# Side-chain swaps in a nanobody against CcmA

The target was the cytochrome c biogenesis ATP-binding export protein, CcmA.

Target sequence: MLTAHEITCIRGQRALFTDLNLTIDVGEILHIQGSNGSGKTSLLRILCGTTQPDNGTVLWQSQDIRTCRSTYYEHLAYVGHSNGIKLELSPAENLSCLAAIKGFAVDSQIDEALTQTGLSRVRDVPCIHLSAGQRRRVAMAWLFITRASIWILDEPLTAIDQDGIDIARSRFSRHLDDGGLIVLTGHQHLQFEGRKIKTLHLPS

Starting nanobody, numbered sequentially along the chain: QLQLVESGGGLVQAGGSMRLSCAASRNTKTTYMGWHRQAPGKQRELVAKILKYVTEYADSVKGRFTISRDNTKNTVYLQMNSLKVEDTAVYYCAAENILTNETYWGQGTQVTVSS

The predicted pose of the binder on its target:
Amino acid sequence: MLTAHEITCIRGQRALFTDLNLTIDVGEILHIQGSNGSGKTSLLRILCGTTQPDNGTVLWQSQDIRTCRSTYYEHLAYVGHSNGIKLELSPAENLSCLAAIKGFAVDSQIDEALTQTGLSRVRDVPCIHLSAGQRRRVAMAWLFITRASIWILDEPLTAIDQDGIDIARSRFSRHLDDGGLIVLTGHQHLQFEGRKIKTLHLPS
Amino acid sequence: QLQLVESGGGLVQAGGSMRLSCAASRNTKTTYMGWHRQAPGKQRELVAKILKYVTEYADSVKGRFTISRDNTKNTVYLQMNSLKVEDTAVYYCAAENILTNETYWGQGTQVTVSS
Repeated sequence: MLTAHEITCIRGQRALFTDLNLTIDVGEILHIQGSNGSGKTSLLRILCGTTQPDNGTVLWQSQDIRTCRSTYYEHLAYVGHSNGIKLELSPAENLSCLAAIKGFAVDSQIDEALTQTGLSRVRDVPCIHLSAGQRRRVAMAWLFITRASIWILDEPLTAIDQDGIDIARSRFSRHLDDGGLIVLTGHQHLQFEGRKIKTLHLPS
Repeated sequence: QLQLVESGGGLVQAGGSMRLSCAASRNTKTTYMGWHRQAPGKQRELVAKILKYVTEYADSVKGRFTISRDNTKNTVYLQMNSLKVEDTAVYYCAAENILTNETYWGQGTQVTVSS
């Protein structure tokens, strides 16, 4: 269970949110809604532990994430607004680097992830030559390899066509079935029948 | 000891509207406030709950029911529109602490939707 307890975020002279409380259990989705500039990305970064709130705490398994950073990060997958990929590397090379950092390098898992995301034909093409949608699919392909139970996704379906959205929805559902949880943003209402979805509304 | 007082139940025609209120005896900043309901012969089920920024609705009421909160009065409201006969139940106000998972219950109020 991931919990935010009385967190506050101030940027410049403006409070983006104050005394924010939330809980996210296994098998649940938190959908963060709000206008651009309302603090969605700031909230995601606070939940990731990469940005400190001005007040309050983030708890995972009832422990402050500041006291268990390395363990928390091992269970965390973050897909940000930017793709977080190296443009000089191919899709396969990007995924191979990420897998090596996590202590495993299995070519069959990488090949399967590229097949699932429709990137097999560009497997060895440097990402600088890919479309925006293809680059986004490389970032999403990591979700087919990661063992992280906590997924924090900033507009994960942006620039992805309907086939890609259907693939991502299926992968999200499997993650939730496996006891994972998802925090995501986006302008569209995602439909996950039979799933617990909490909606967080940030004021503009 | 947190106490909850519901009001606003009664009889309404199908397609009609009704508003439930629940007043809490003290501030509930870290507590989900909301409603569960129990129809005859059925288990109690979540209807809606709210924190300052977070809402959750049962699938059966999405788009018809709206939960809101007045922090100055420690009161939560359930606006029920487009009521159906199957919405007939005892509606219980509930307060669920996010850190301890303790749940406090109101006495319940009957909502009856006639055809």

All structures and binding outcomes here were computed, and none was measured experimentally.

## Candidate 1: T100S

With T100S in CDR3, the nanobody was predicted to bind far more tightly than the starting design. The swap removed a methyl group and kept the hydroxyl. Neither residue made a consistent contact with the target, so the contacts did not explain the gain. This candidate became the parent, the design on which further swaps were made.

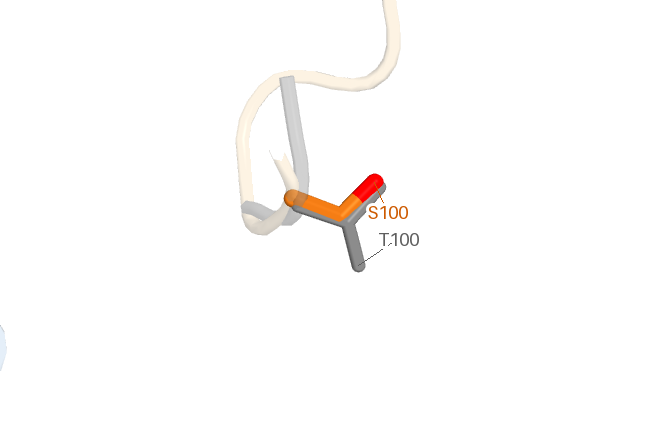
T100S is shown with no target residue near enough to draw; close-ups colour the old side chain gray, the new one orange and target residues blue. Throughout, dashed lines are the polar contacts of just the one model drawn; some don't hold up in repeat predictions, and the text doesn't count them.

## Candidate 2: Y53A and L99Y

This pair performed far worse than the parent in prediction and was dropped. In CDR2, Y53 had packed against target F17, L20, L200 and P203 and hydrogen-bonded to the backbone of target T18. In CDR3, L99 had rested on target H5. The candidate had no reliable binding pose. Losing the aromatic ring was a plausible cause, but the two swaps were not separated.

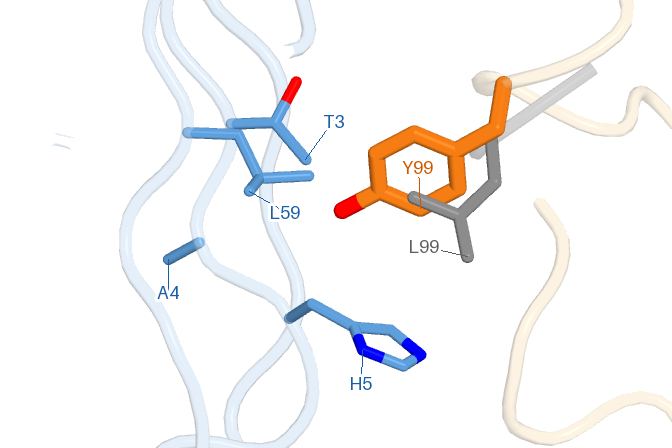
L99Y is overlaid on the parent's pose beside target T3, A4, H5 and L59.

## Candidate 3: Y32T

The computed binding call for Y32T was a large loss, and the parent stayed. This CDR1 tyrosine had packed against target T23 and hydrogen-bonded to its side chain and backbone. The variant could not be placed with confidence. Threonine also carries a hydroxyl, but probably lacked the reach.

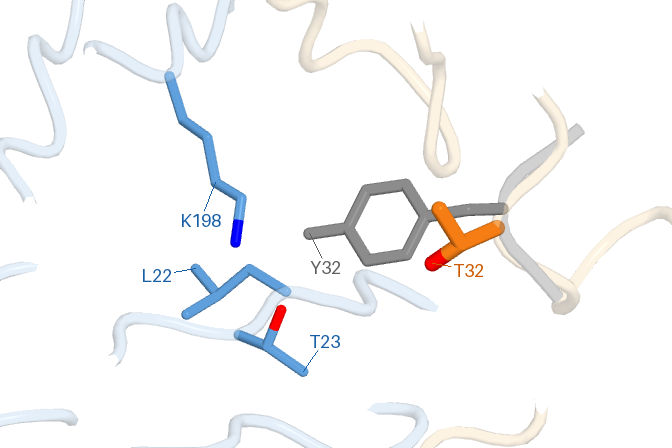
Y32T is overlaid on the parent's pose near target L22, T23 and K198.

## Candidate 4: E56W

When E56W was applied, predicted binding fell sharply, so the swap was discarded. The CDR2 glutamate had lain against target K198, and no dependable complex emerged with tryptophan. A bulky neutral ring may have suited that lysine less than a flexible acid did.

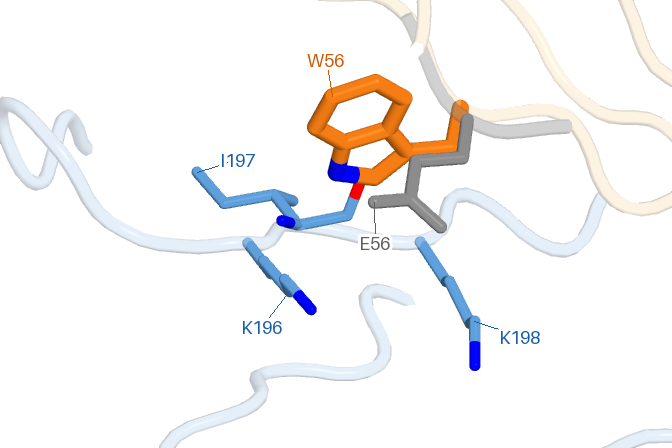
E56W is overlaid on the parent's pose beside target K196, I197 and K198.

## Candidate 5: T30S

With T30S, the nanobody was expected to bind far more loosely, and the parent was kept. T30 in CDR1 had leaned on target E6, whereas serine left the pose uncertain. The missing methyl group may have supported packing or restrained the loop.

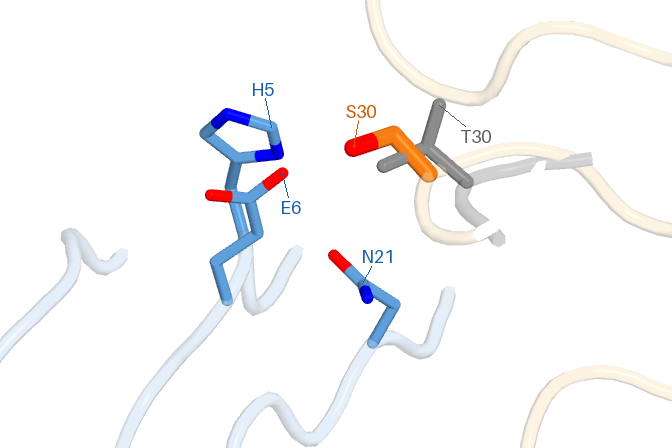
T30S is shown with target H5, E6 and N21.

## Candidate 6: Y53M

Against the target, Y53M was modelled to perform much worse than the parent and was set aside. No trustworthy pose replaced the tyrosine's fit among target F17, L20, L200 and P203. Methionine is hydrophobic but has neither ring nor hydroxyl, which suggested that hydrophobicity alone was insufficient.

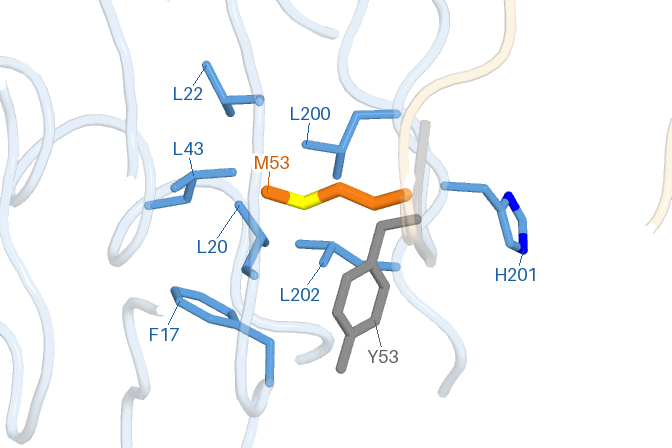
Y53M is overlaid on the parent's pose among target residues including F17, L20 and L200.

## Candidate 7: T30P and T55D

The predicted call for T30P with T55D was a gain. In CDR2, D55 kept the backbone-to-backbone hydrogen bond with target T199 and added a hydrogen bond to target H201, while binder E56 gained a salt bridge to target K198. In CDR1, P30 gave up the packing on target E6 and only grazed target H5 and N21. The new polar contacts or a stiffer loop could have helped, but this comparison could not divide the credit. Both swaps entered the parent.

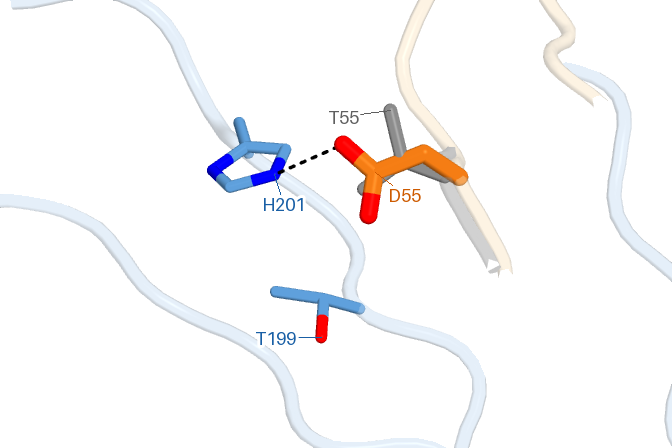
T55D is shown with target T199 and H201.

## Candidate 8: K52R and I98Y

Once K52R and I98Y were applied, computed binding went down steeply, and neither was kept. K52 in CDR2 had hydrogen-bonded to the side chain and backbone of target T18, and I98 in CDR3 had packed against target N21 and T23. The new pose was unresolved. Either larger side chain might have crowded its site.

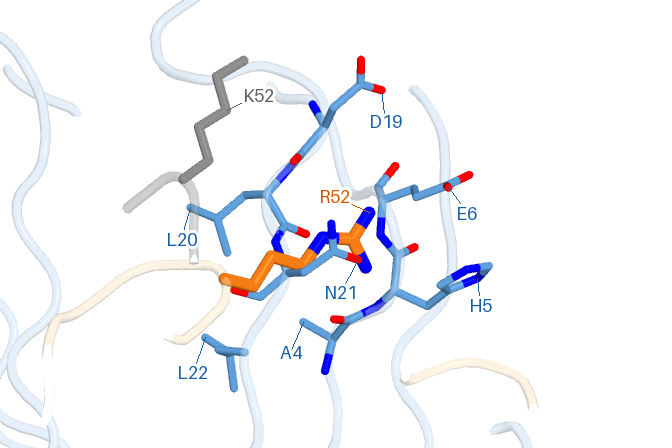
K52R is overlaid on the parent's pose near target residues including D19, L20 and N21.

## Candidate 9: D55T

With D55T, the nanobody was predicted to hold the target far more loosely, so D55 stayed. Restoring threonine removed the carboxylate beside target H201, and no convincing pose remained. Aspartate therefore appeared important, at least alongside binder P30, since threonine had supported a pose when binder position 30 was also threonine.

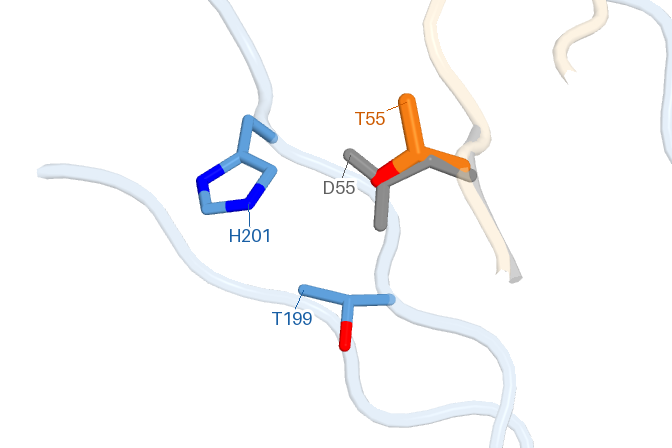
D55T is shown beside target T199 and H201.

## Candidate 10: V54Q

V54Q fared far worse than the parent in the model and was dropped. The CDR2 valine had packed against target L22, K198 and L200, of which glutamine retained only L200. Binder Y53 picked up packing on target L202, but binder Y32 lost its hydrogen bonds and packing with target T23. A longer, polar side chain probably fitted this largely nonpolar strand surface poorly and shifted the interface.

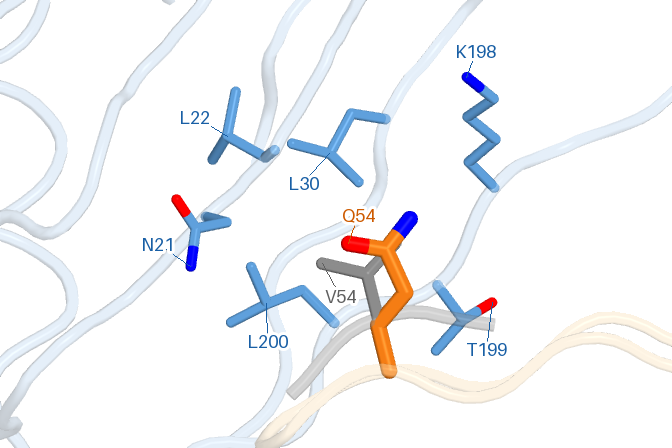
V54Q is shown among target residues including L22, K198 and L200.

## Candidate 11: E56Y and L99Q

The computed call for E56Y with L99Q was a heavy loss, leaving the parent unchanged. Binder E56 had formed a salt bridge with target K198, and binder L99 had packed against target H5. The variant found no reliable placement. Loss of the charge, of the nonpolar contact, or of both could have been responsible.

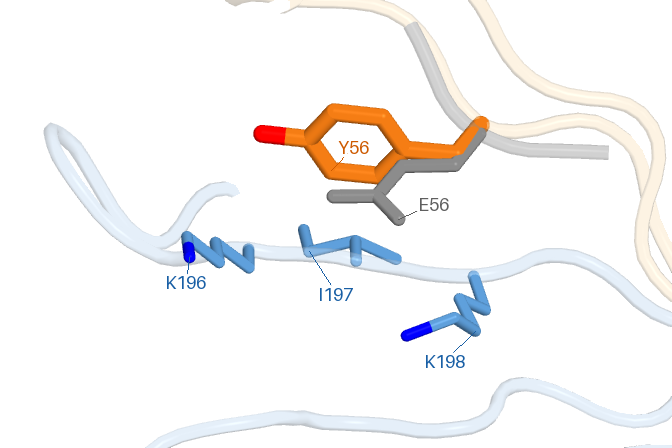
E56Y is overlaid on the parent's pose near target K196, I197 and K198.

## Candidate 12: N101R

When N101R was applied, predicted binding went up. The CDR3 asparagine had only brushed target M1, whereas arginine packed against it and formed a salt bridge with target D25. Its length and positive charge apparently let it engage an acidic loop residue that asparagine had left unused. This candidate became the parent.

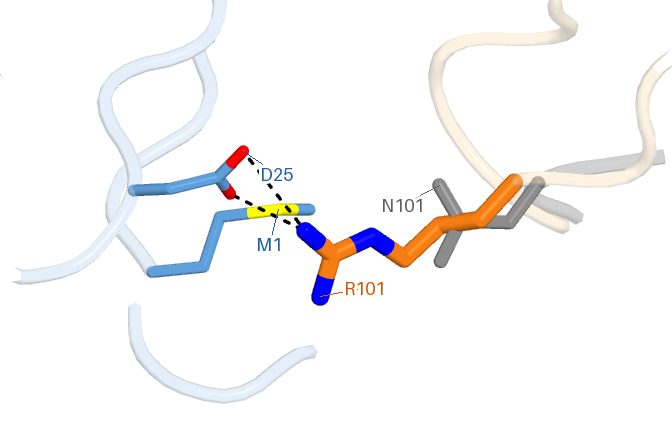
N101R is shown with target M1 and D25.

## Candidate 13: D55N

With D55N, the nanobody was expected to bind much more weakly, and the swap was rejected. Binder D55 had hydrogen-bonded to target H201 and paired with the backbone of target T199. Asparagine is nearly the same size, yet gave no dependable pose. Together with D55T, this suggested that the charged carboxylate itself mattered.

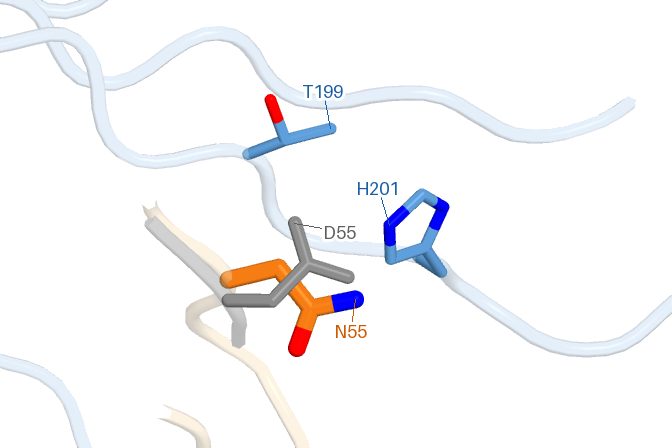
D55N is overlaid on the parent's pose beside target T199 and H201.

## Candidate 14: Y53N

Y53N performed far below the parent in prediction and was not kept. The tyrosine's contacts gave way to an uncertain pose. A small amide can form hydrogen bonds, but probably could not cover the nonpolar patch around target F17, L20 and L200.

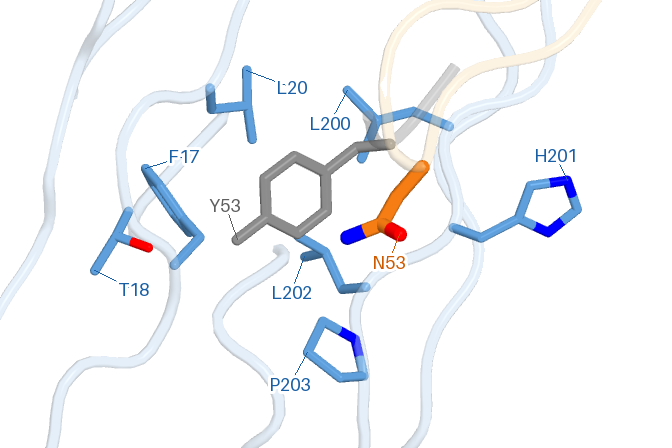
Y53N is overlaid on the parent's pose among target residues including F17, T18, L20 and L200.

## Candidate 15: Y53H

The modelled call for Y53H was a large loss, so tyrosine remained. Histidine preserved an aromatic ring, but the complex could not be confidently modelled. Being smaller and more polar, it may have been unable to fill the same patch while reaching the backbone of target T18.

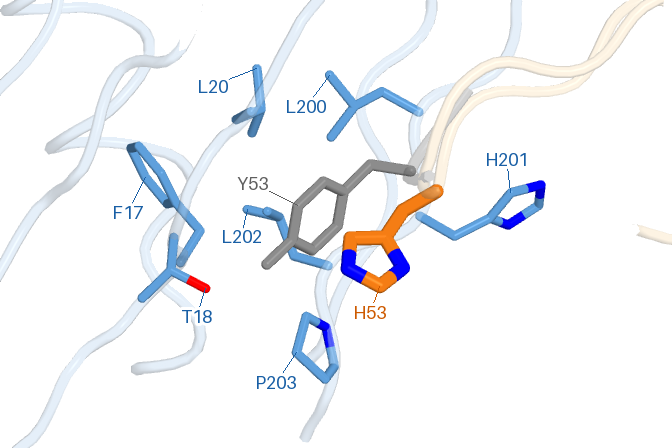
Y53H is overlaid on the parent's pose near target residues including F17, T18, L200 and P203.

## Candidate 16: Y32N

Applying Y32N sent predicted binding far down, and the parent stood. Binder Y32 had hydrogen-bonded to target T23 and packed against target T23 and K198. Asparagine, like threonine, yielded no credible pose, suggesting that short polar residues could not replace the ring's reach and surface.

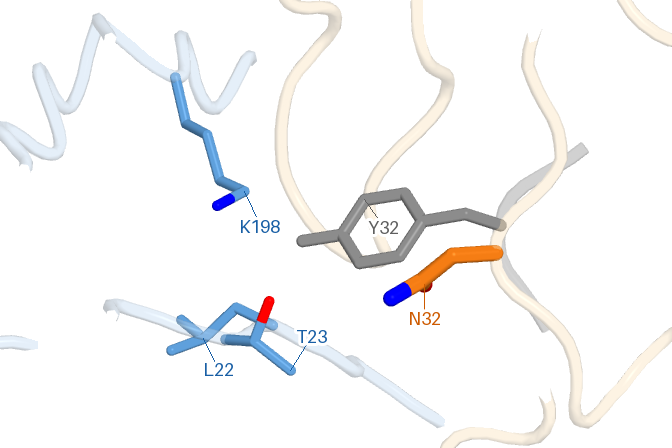
Y32N is overlaid on the parent's pose beside target L22, T23 and K198.

## Candidate 17: P30Y and D55T

With P30Y and D55T, the nanobody was predicted to bind far more loosely, and both were discarded. In the parent, P30 had rested on target N21 and D55 had hydrogen-bonded to target H201. The variant's placement was unreliable. D55T alone had already been costly in an earlier parent, so the effect of tyrosine remained unknown.

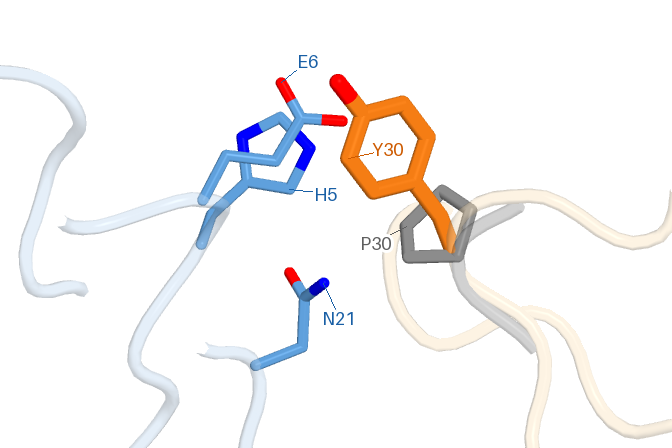
P30Y is overlaid on the parent's pose near target H5, E6 and N21.

## The resulting design

Candidate 12 was the best overall, carrying T30P, T55D, T100S and N101R. Its interface was confidently modelled, and its predicted binding was far better than that of the start.

Final sequence: QLQLVESGGGLVQAGGSMRLSCAASRNTKPTYMGWHRQAPGKQRELVAKILKYVDEYADSVKGRFTISRDNTKNTVYLQMNSLKVEDTAVYYCAAENILSRETYWGQGTQVTVSS

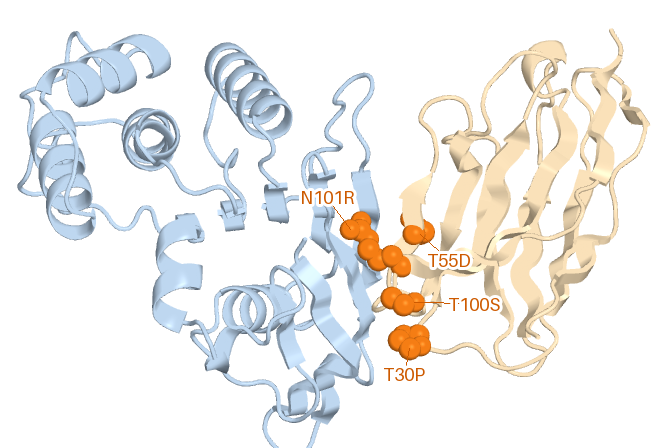
The whole final complex is shown with the target pale blue, the binder pale orange and side chains that differ from the start as orange spheres.

## What CcmA wants from a binder

The predictions favored an interface centred on CDR2, with the backbones of binder residues 53 and 55 paired to a target strand at H201 and T199. They preferred tyrosine at binder position 53, covering target F17, L20, L200 and P203, and a compact nonpolar valine at 54. Acidic residues suited binder positions 55 and 56, facing target H201 and K198.

Around this core, the best model had binder Y32 on target T23, proline at binder position 30 together with D55, and a long, positive R101 reaching target D25. Serine was strongly favored over threonine at binder position 100, for reasons the contacts did not reveal. Binder K52, I98 and L99 also contacted the target, but were changed only in pairs, so their individual requirements stayed open.

The predictions argued against replacing either interface tyrosine with a smaller or non-aromatic residue. They also disfavored serine at binder position 30, glutamine at 54, neutral substitutes for aspartate at 55 and bulky aromatics in place of glutamate at 56.